Side-chain substitutions in a minibinder against a transcobalamin-like domain

The target was an amphibian transcobalamin-like C-terminal domain-containing protein, possibly just one domain of it.

Target sequence: MLENMPLILHWTAFLILVSYPGVFNEATPLISVEYTIVNNLMGENFKHSIQVLVPEGSVLLQVMKKAAEIRPKEFSFSTEETSLGPFVTAINNLSGSSNEKTYWQFFSEERPLEEGVGTYKTYNKEHILAIFSKF

Starting binder sequence: DEVERAIDEIMLPMAQFLTRPLSDREFERAFRAFLREYEKKHGLDFSEEEIEEMFERALELYREAQRRRRELEEEEEEEEEEQ

The predicted pose of the binder on its target:
């Protein structure tokens, strides 16, 4: 009697869905980070800002990834692995160059970051600034 | 000149990662770590004499950049006080 099987499947599907661990494990609050990229140094100048929501405790790299998901045209970026973690080589298709001594420099609340994007933990209502800079 | 190229390429990630003032020992440790990565990437093996020379040149560039930053910060503070 195949018609009786649908009722059994509904109850078992419900129990599986309710017992699924991912559904009930939303404990980490979201924080809001403003992330701005700026170039006044090379090529066409630009300044783009985005507000992103990330879990509390997220590192800056996670903020950058979220920005790239929302607005890939402006916030796409590239990294290279190093002994100190990911080194951001390009943002918005603008690459640093050893010949020109240019690189992307990161700031929090107008103070330069003291660690890389892979380790710096962001906080709620923080303003992160990436500026195309020369050393 | 391979020494000059190595210094220029190593200083980019160092500038991005290490913006706070570092002691000479901290800077040397970081510089040598990036230099080892550069050697592996390019199939090079710099002599200890070359490494010491590279480190001294890189440290001078780093200290000069820090001095320029402090001078700019002092000029900005003076302008704000005059306003």
């Amino acid at each position: 009697m195949l018609e009786n099987m649908p009722l059994i499947l509904h109850w078992t599907a419900f129990l599986i869905l309710v017992s699924y661990p991912g559904v009930f494990n939303e404990a980490t609050p979201l924080i809001s980070v403003e992330y701005t990229i700026v170039n006044n140094l090379m090529g066409e100048n630009f300044k783009h800002s985005i507000q992103v929501l990330v879990p509390e405790g997220s590192v800056l790299l996670q903020v950058m990834k979220k920005a790239a998901e929302i607005r890939p045209k402006e916030f796409s970026f590239s990294t290279e692995e190093t002994s100190l973690g990911p080194f951001v080589t390009a943002i918005n298709n603008l690459s640093g160059s050893s010949n020109e001594k240019t690189y992307w420099q990161f700031f929090s609340e107008e103070r330069p970051l003291e660690e890389g994007v892979g380790t710096y933990k962001t906080y709620n209502k923080e303003h992160i600034l990436a500026i195309f800079s020369k050393f | 000149d391979e020494v000059e190229r190595a210094i220029d390429e190593i200083m980019l990630p160092m500038a991005q990662f290490l913006t706070r003032p570092l002691s000479d020992r901290e800077f040397e440790r970081a510089f040598r770590a990036f230099l080892r990565e550069y050697e592996k990437k390019h199939g090079l093996d710099f002599s200890e004499e070359e490494i010491e020379e590279m480190f001294e040149r890189a440290l001078e560039l780093y200290r000069e950049a820090q001095r320029r930053r402090r001078e700019l910060e002092e000029e900005e503070e003076e302008e704000e006080e005059e306003q």

All structures and binding effects described here were computed, and none was measured.

1. D8L, in the binder's first helix, greatly improved predicted binding over the starting design. D8 had only grazed the target's S98, K101 and F135, whereas L8 packed against them. Leucine probably suited this spot because the F135 ring and the hydrocarbon stem of K101 offered nonpolar surface that a short, charged side chain could not use well. Although the binder's L18 lost its contact with target L84, this mutant became the reference.

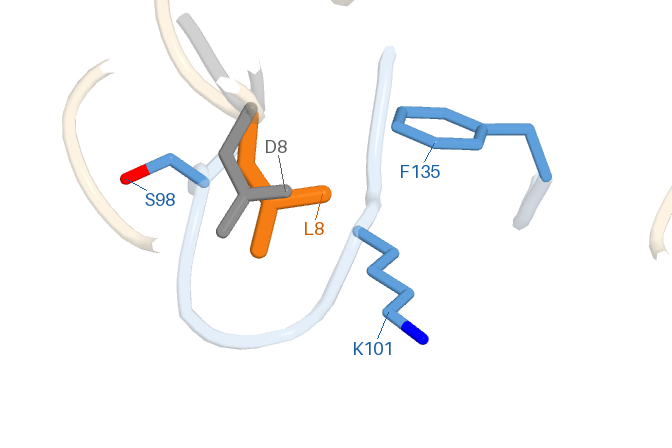
D8L beside target S98, K101 and F135, with the old side chain in gray, the new one in orange and target residues in blue. Dashes in these pictures mark polar contacts in a single prediction; the text goes by what most predictions agree on, which may be fewer bonds.

2. F17Q, at the end of the same helix, scored far below the reference. F17 had rested on the target's L84, G85, P86, F87 and G116. In the mutant the binder shifted, and Q17 lay against target V52, L53 and I70, with hydrogen bonds to the backbone of Q51 and L53. These new contacts were no sign of progress: without the aromatic ring, the original site apparently no longer held the binder in place.

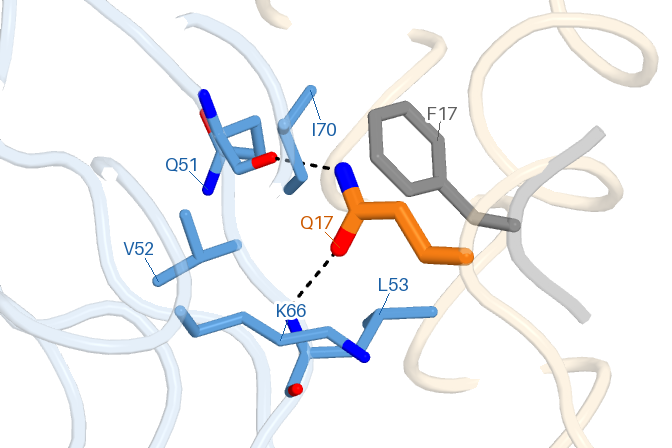
F17Q with target Q51, V52, L53, K66 and I70, the old binder overlaid on the mutant's pose.

3. Q16E, in the first helix, was predicted to be severely damaging. Q16 had packed against target F87, V88 and F106 and hydrogen-bonded to the backbone of V88 and W104, but the mutant could not be placed reliably. Glutamate has nearly the shape of glutamine, yet it lacks the amide hydrogen-bond donor and brings a charge, which was probably costly among these nonpolar residues.

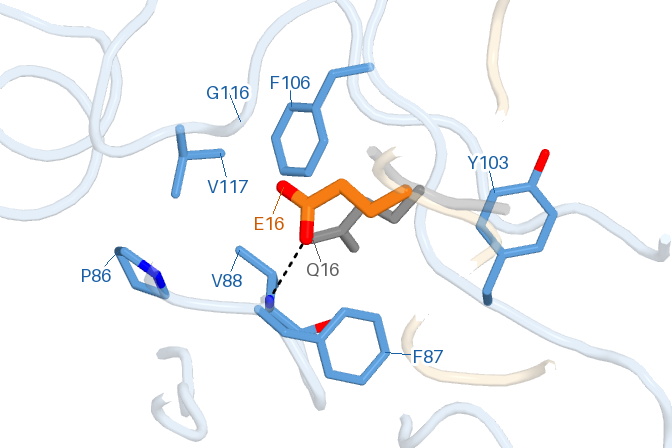
Q16E with target P86, F87, V88, Y103, F106, G116 and V117.

4. With E9Y, also in the first helix, predicted affinity was much lower. E9 had only brushed target S98, while Y9 formed a hydrogen bond to target E80. The binder's A65 gained a contact with target F135 as its L8 lost one. The bulky ring may have disturbed the seating of the helix, at a cost the new hydrogen bond did not repay.

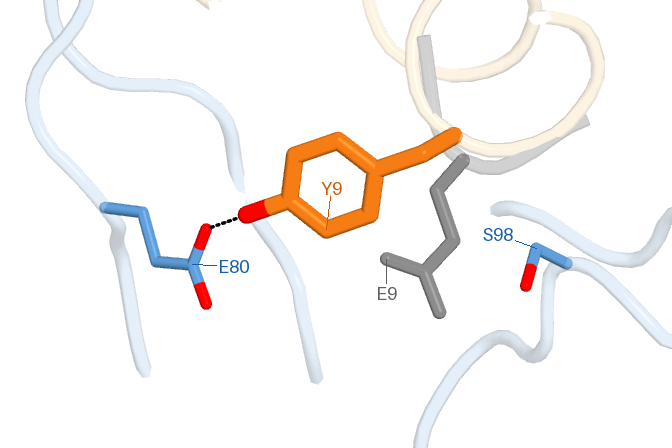
E9Y with target E80 and S98.

5. Q16R was predicted to weaken binding sharply. No dependable pose emerged to replace the one in which glutamine bonded to the target's V88 and W104 backbone. Arginine can donate hydrogen bonds, but it is longer and positively charged, and its side chain cannot accept them. Reversing the charge tried in Q16E was no remedy, which suggested that the site favored a neutral group.

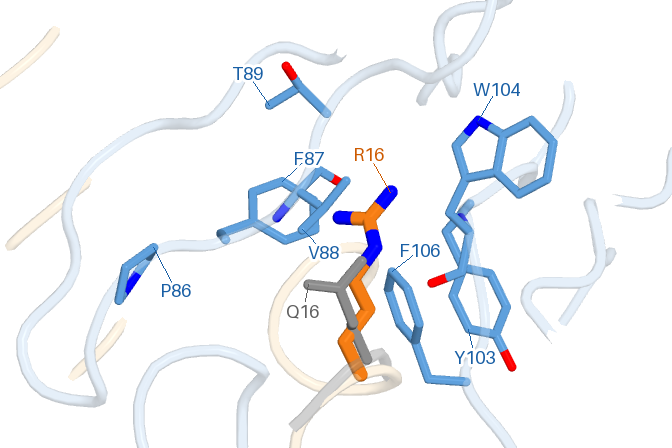
Q16R overlaid on the reference pose, with target P86, F87, V88, T89, Y103, W104 and F106.

6. E9M reduced predicted binding, though less than E9Y had. M9 packed against target S98, which glutamate had hardly reached, and the binder's A65 again met target F135. The added contacts did not explain the decline. One possibility was that this position preferred a water-loving acid to a larger or more hydrophobic side chain.

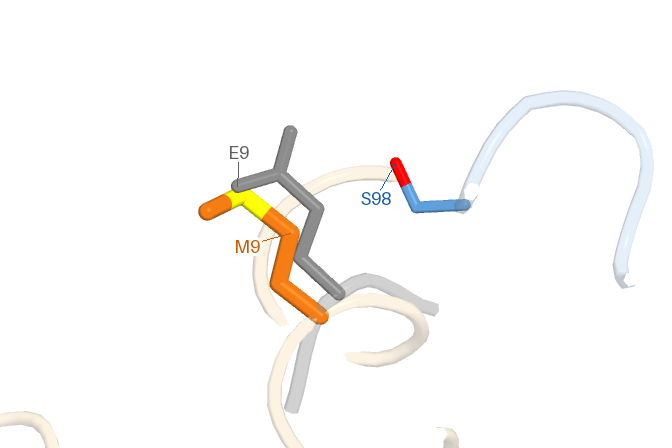
E9M with target S98.

7. F34T, in the binder's second helix, scored well below the reference. F34 had covered target T82 and L84, whereas the much smaller T34 only skimmed S83 and L84. New contacts of binder P13 with target T82 and binder A65 with target F135 did not compensate. Losing the nonpolar cover over L84 was a likely cause, and β-branched threonine may also have suited the helix poorly.

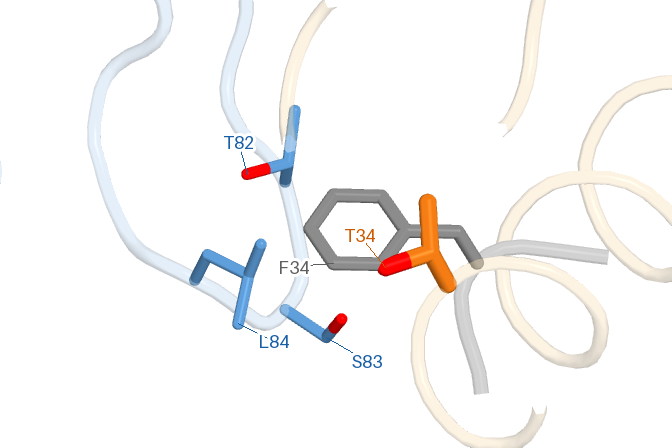
F34T with target T82, S83 and L84.

8. Predicted affinity was lower for E37L, one turn further along the second helix. E37 had packed against target T82 and S83 and hydrogen-bonded to both the side chain and the backbone of S83. L37 kept the packing but could not form the hydrogen bonds, and the binder's A65 once more touched target F135. The polar bonds to the S83 loop thus appeared to be the valuable part of this contact.

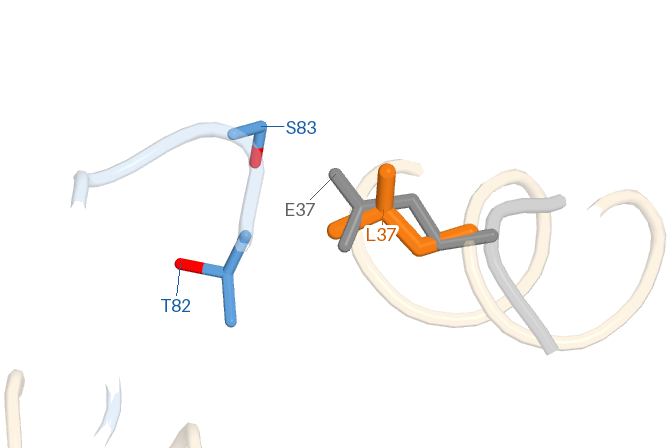
E37L with target T82 and S83.

9. Q16T greatly reduced predicted binding. As with the charged replacements, the position of the binder became uncertain. Threonine is neutral and polar, so charge alone could not account for the sensitivity of this site. Its short, branched side chain probably could not reach the target's V88 and W104 backbone or fill the space beside F87 and F106.

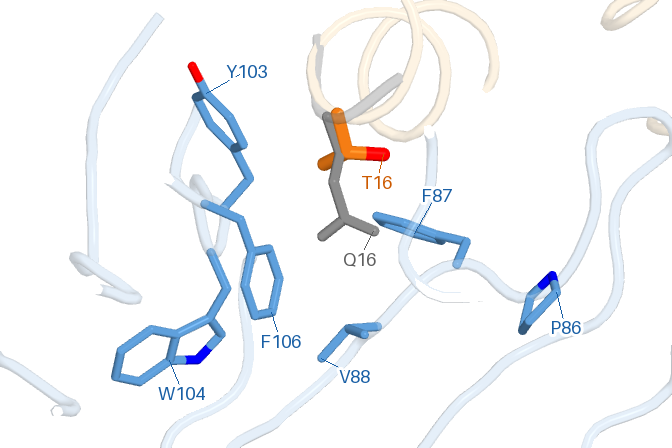
Q16T with target P86, F87, V88, Y103, W104 and F106.

10. L12F, in the first helix, was predicted to be highly damaging. L12 had packed against target S97, S98 and F135, and F12 kept these contacts while extending to F87 and G96. However, the binder's L8 and M11 both lost touch with F135. The rigid ring may have been too bulky for this space, gaining its own contacts at the expense of the fit around it.

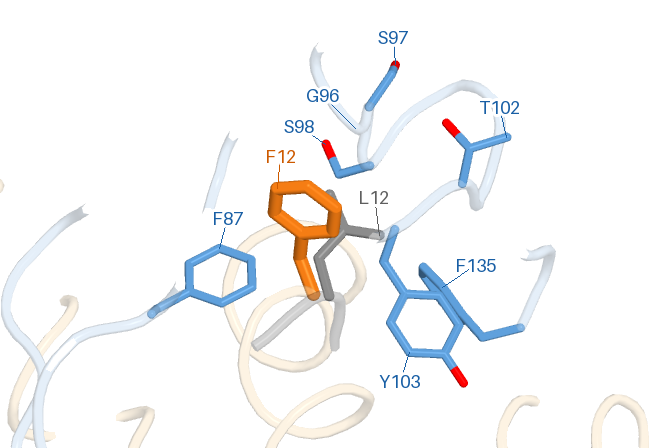
L12F with target F87, G96, S97, S98, T102, Y103 and F135.

11. D24E, in the second helix, left predicted binding essentially unchanged. Neither side chain made a lasting contact with the target. Lengthening an acid by one methylene group away from the interface presumably altered little, and the reference kept D24.

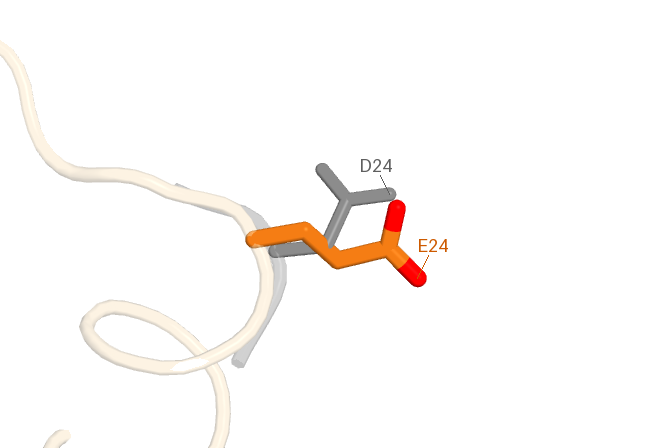
D24E, with no target residue near enough to be drawn.

12. For Q16N, predicted affinity was far lower. Asparagine retained the neutral amide of glutamine on a side chain one carbon shorter, yet it too gave no trustworthy pose. Together with the glutamate, arginine and threonine mutants, this implied that bonding to the target's V88 and W104 backbone required both the amide and the reach of glutamine.

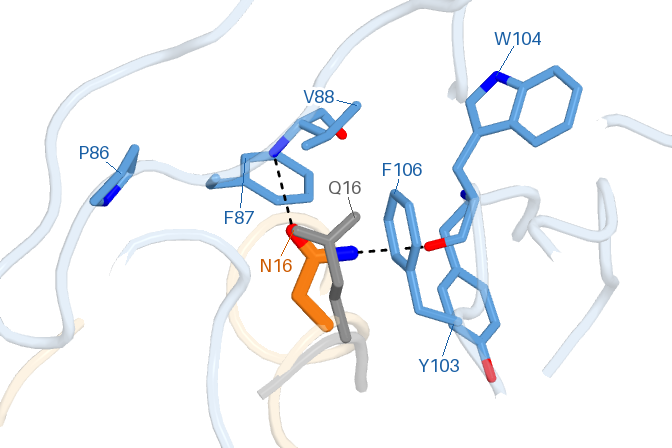
Q16N with target P86, F87, V88, Y103, W104 and F106.

13. L12M was predicted to strengthen binding. M12 kept leucine's contacts with target S97, S98 and F135 and added F87 and G96, the same partners that phenylalanine had reached. Binder L8 again lost F135, but here M11 held on to it and Q16 gained packing against target Y103. Slender, flexible methionine could probably extend into the site without the crowding of a ring. The D8L/L12M design became the reference.

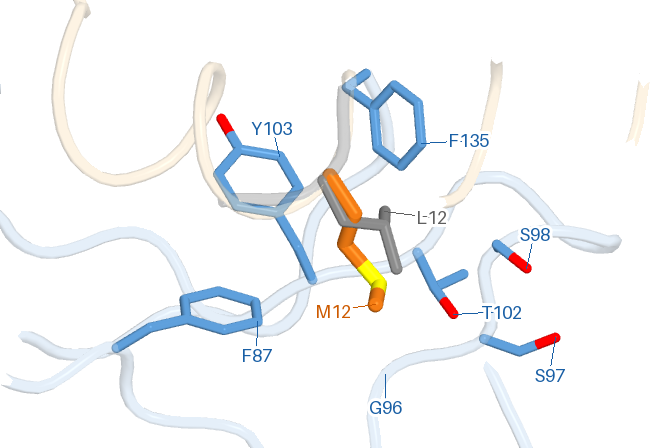
L12M with target F87, G96, S97, S98, T102, Y103 and F135.

14. E37D was predicted to be tolerated, with no clear gain over the new reference. D37 preserved the hydrogen bonds to the side chain and backbone of target S83 and also packed against T82. Nearby, binder F34 and K41 gained packing on target T82 and E80, respectively, while binder E9 and M11 lost target S98 and F135. Set beside E37L, this suggested that hydrogen bonding mattered more here than length. E37 was retained.

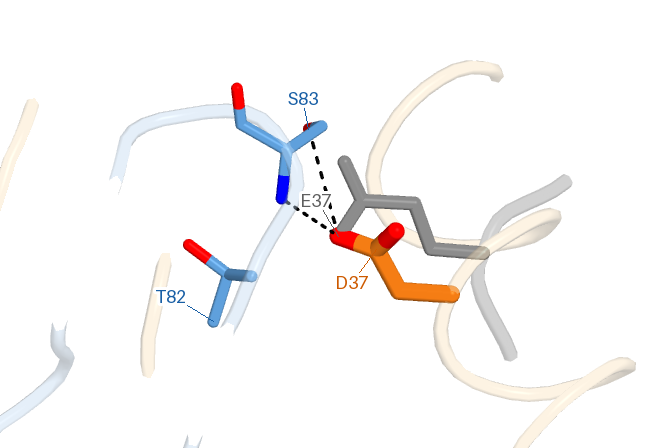
E37D with target T82 and S83.

15. Predicted binding was about the same with L18I, in the loop after the binder's first helix. L18 no longer touched the target steadily in the reference, and I18 did not either. Exchanging one hydrophobic isomer for another evidently had little bearing on the interface, and L18 stayed.

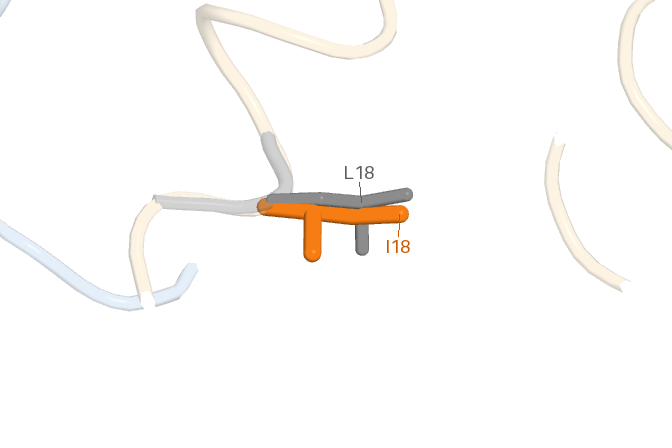
L18I, with no target residue within drawing range.

16. E9D scored level with the reference. E9, which by now packed against target S98, gave way to an aspartate that hydrogen-bonded to it. Because tyrosine and methionine had both lowered predicted binding, keeping an acid seemed more important here than the exact kind of contact. The substitution was not carried forward.

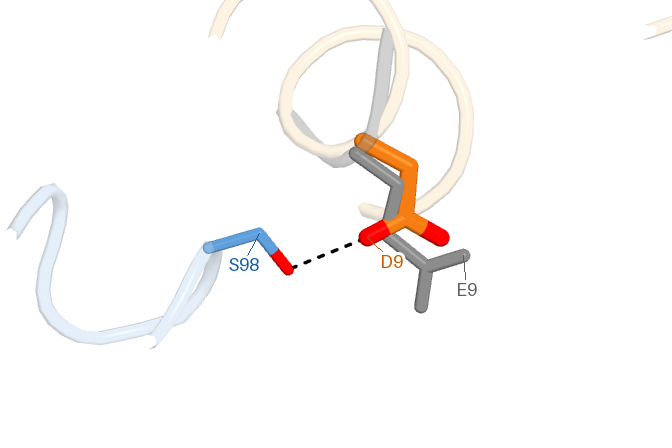
E9D with target S98.

17. F17D was predicted to weaken binding greatly. F17 had packed against target L84, G85, F87 and G116, and D17 retained only G116. Elsewhere, binder M12 met target Y103, R20 met E114, and R68 hydrogen-bonded to the F135 backbone, while E9 lost S98 and Q16 lost Y103. A small, charged side chain was probably a poor match for the nonpolar patch that the ring had covered.

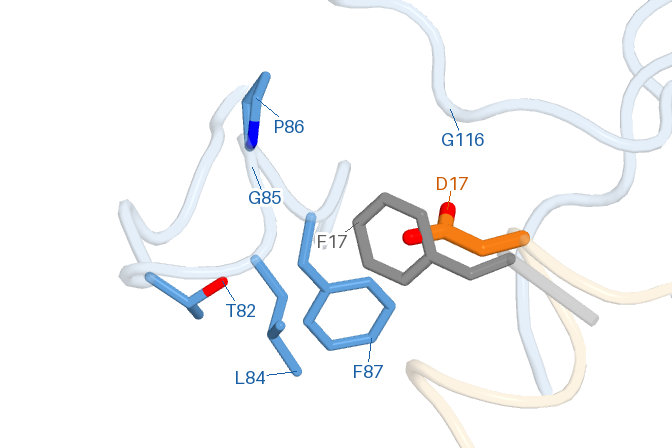
F17D with target T82, L84, G85, P86, F87 and G116.

18. F17S also scored far below the reference. S17 gave up the packing on target L84, G85 and F87 and made only glancing contact with the stretch from L113 to V117. Binder L8 and M12 picked up contacts while E9 and Q16 lost some. Glutamine, aspartate and serine differed in size and charge, so their common shortcoming was most likely the lack of a large hydrophobic surface.

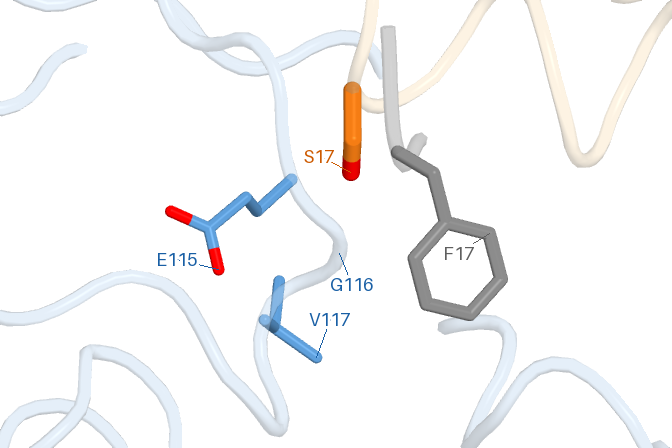
F17S with target E115, G116 and V117, the old binder overlaid on the mutant's pose.

The best design overall was D8L/L12M. Its predicted binding was far better than that of the starting design, and its interface was modelled with confidence.

Final binder sequence: DEVERAILEIMMPMAQFLTRPLSDREFERAFRAFLREYEKKHGLDFSEEEIEEMFERALELYREAQRRRRELEEEEEEEEEEQ

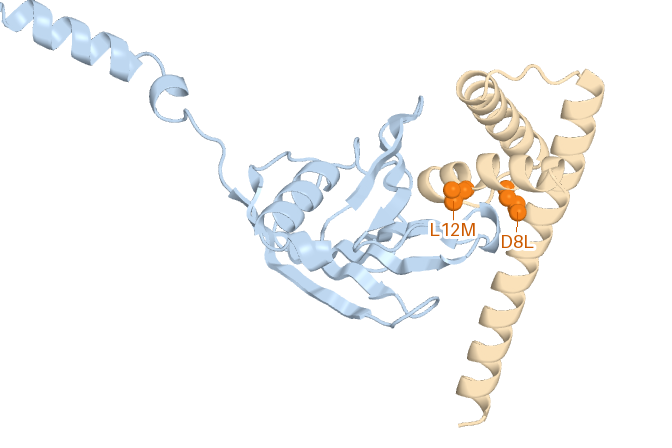
The final complex, with the target in pale blue, the binder in pale orange and the side chains that differ from the start as orange spheres.

The predictions favored a binder whose first helix carried most of the interface, with Q16 and F17 as its anchors. Position 16 needed glutamine, a neutral amide long enough to bond to the target's V88 and W104 backbone. Position 17 called for a large hydrophobic side chain over target L84, G85, F87 and G116. The gains came earlier in that helix, from leucine at position 8 against target S98 and K101, and from flexible methionine at position 12 between target F87 and F135.

In the second helix, the predictions favored phenylalanine at position 34 against target L84 and either acid at position 37 to hydrogen-bond with S83. Position 9 likewise accepted either acid, and conservative changes at the noncontacting positions 18 and 24 made no difference. The salt bridge from binder K41 to target E80 and the like-charge approach of binder R68 to target K101 were never tested directly.

The changes to avoid, on these predictions, were shortening or charging Q16, replacing F17 or F34 with a smaller polar residue, putting an aromatic ring at position 12, and trading the acids at positions 9 and 37 for hydrophobic side chains.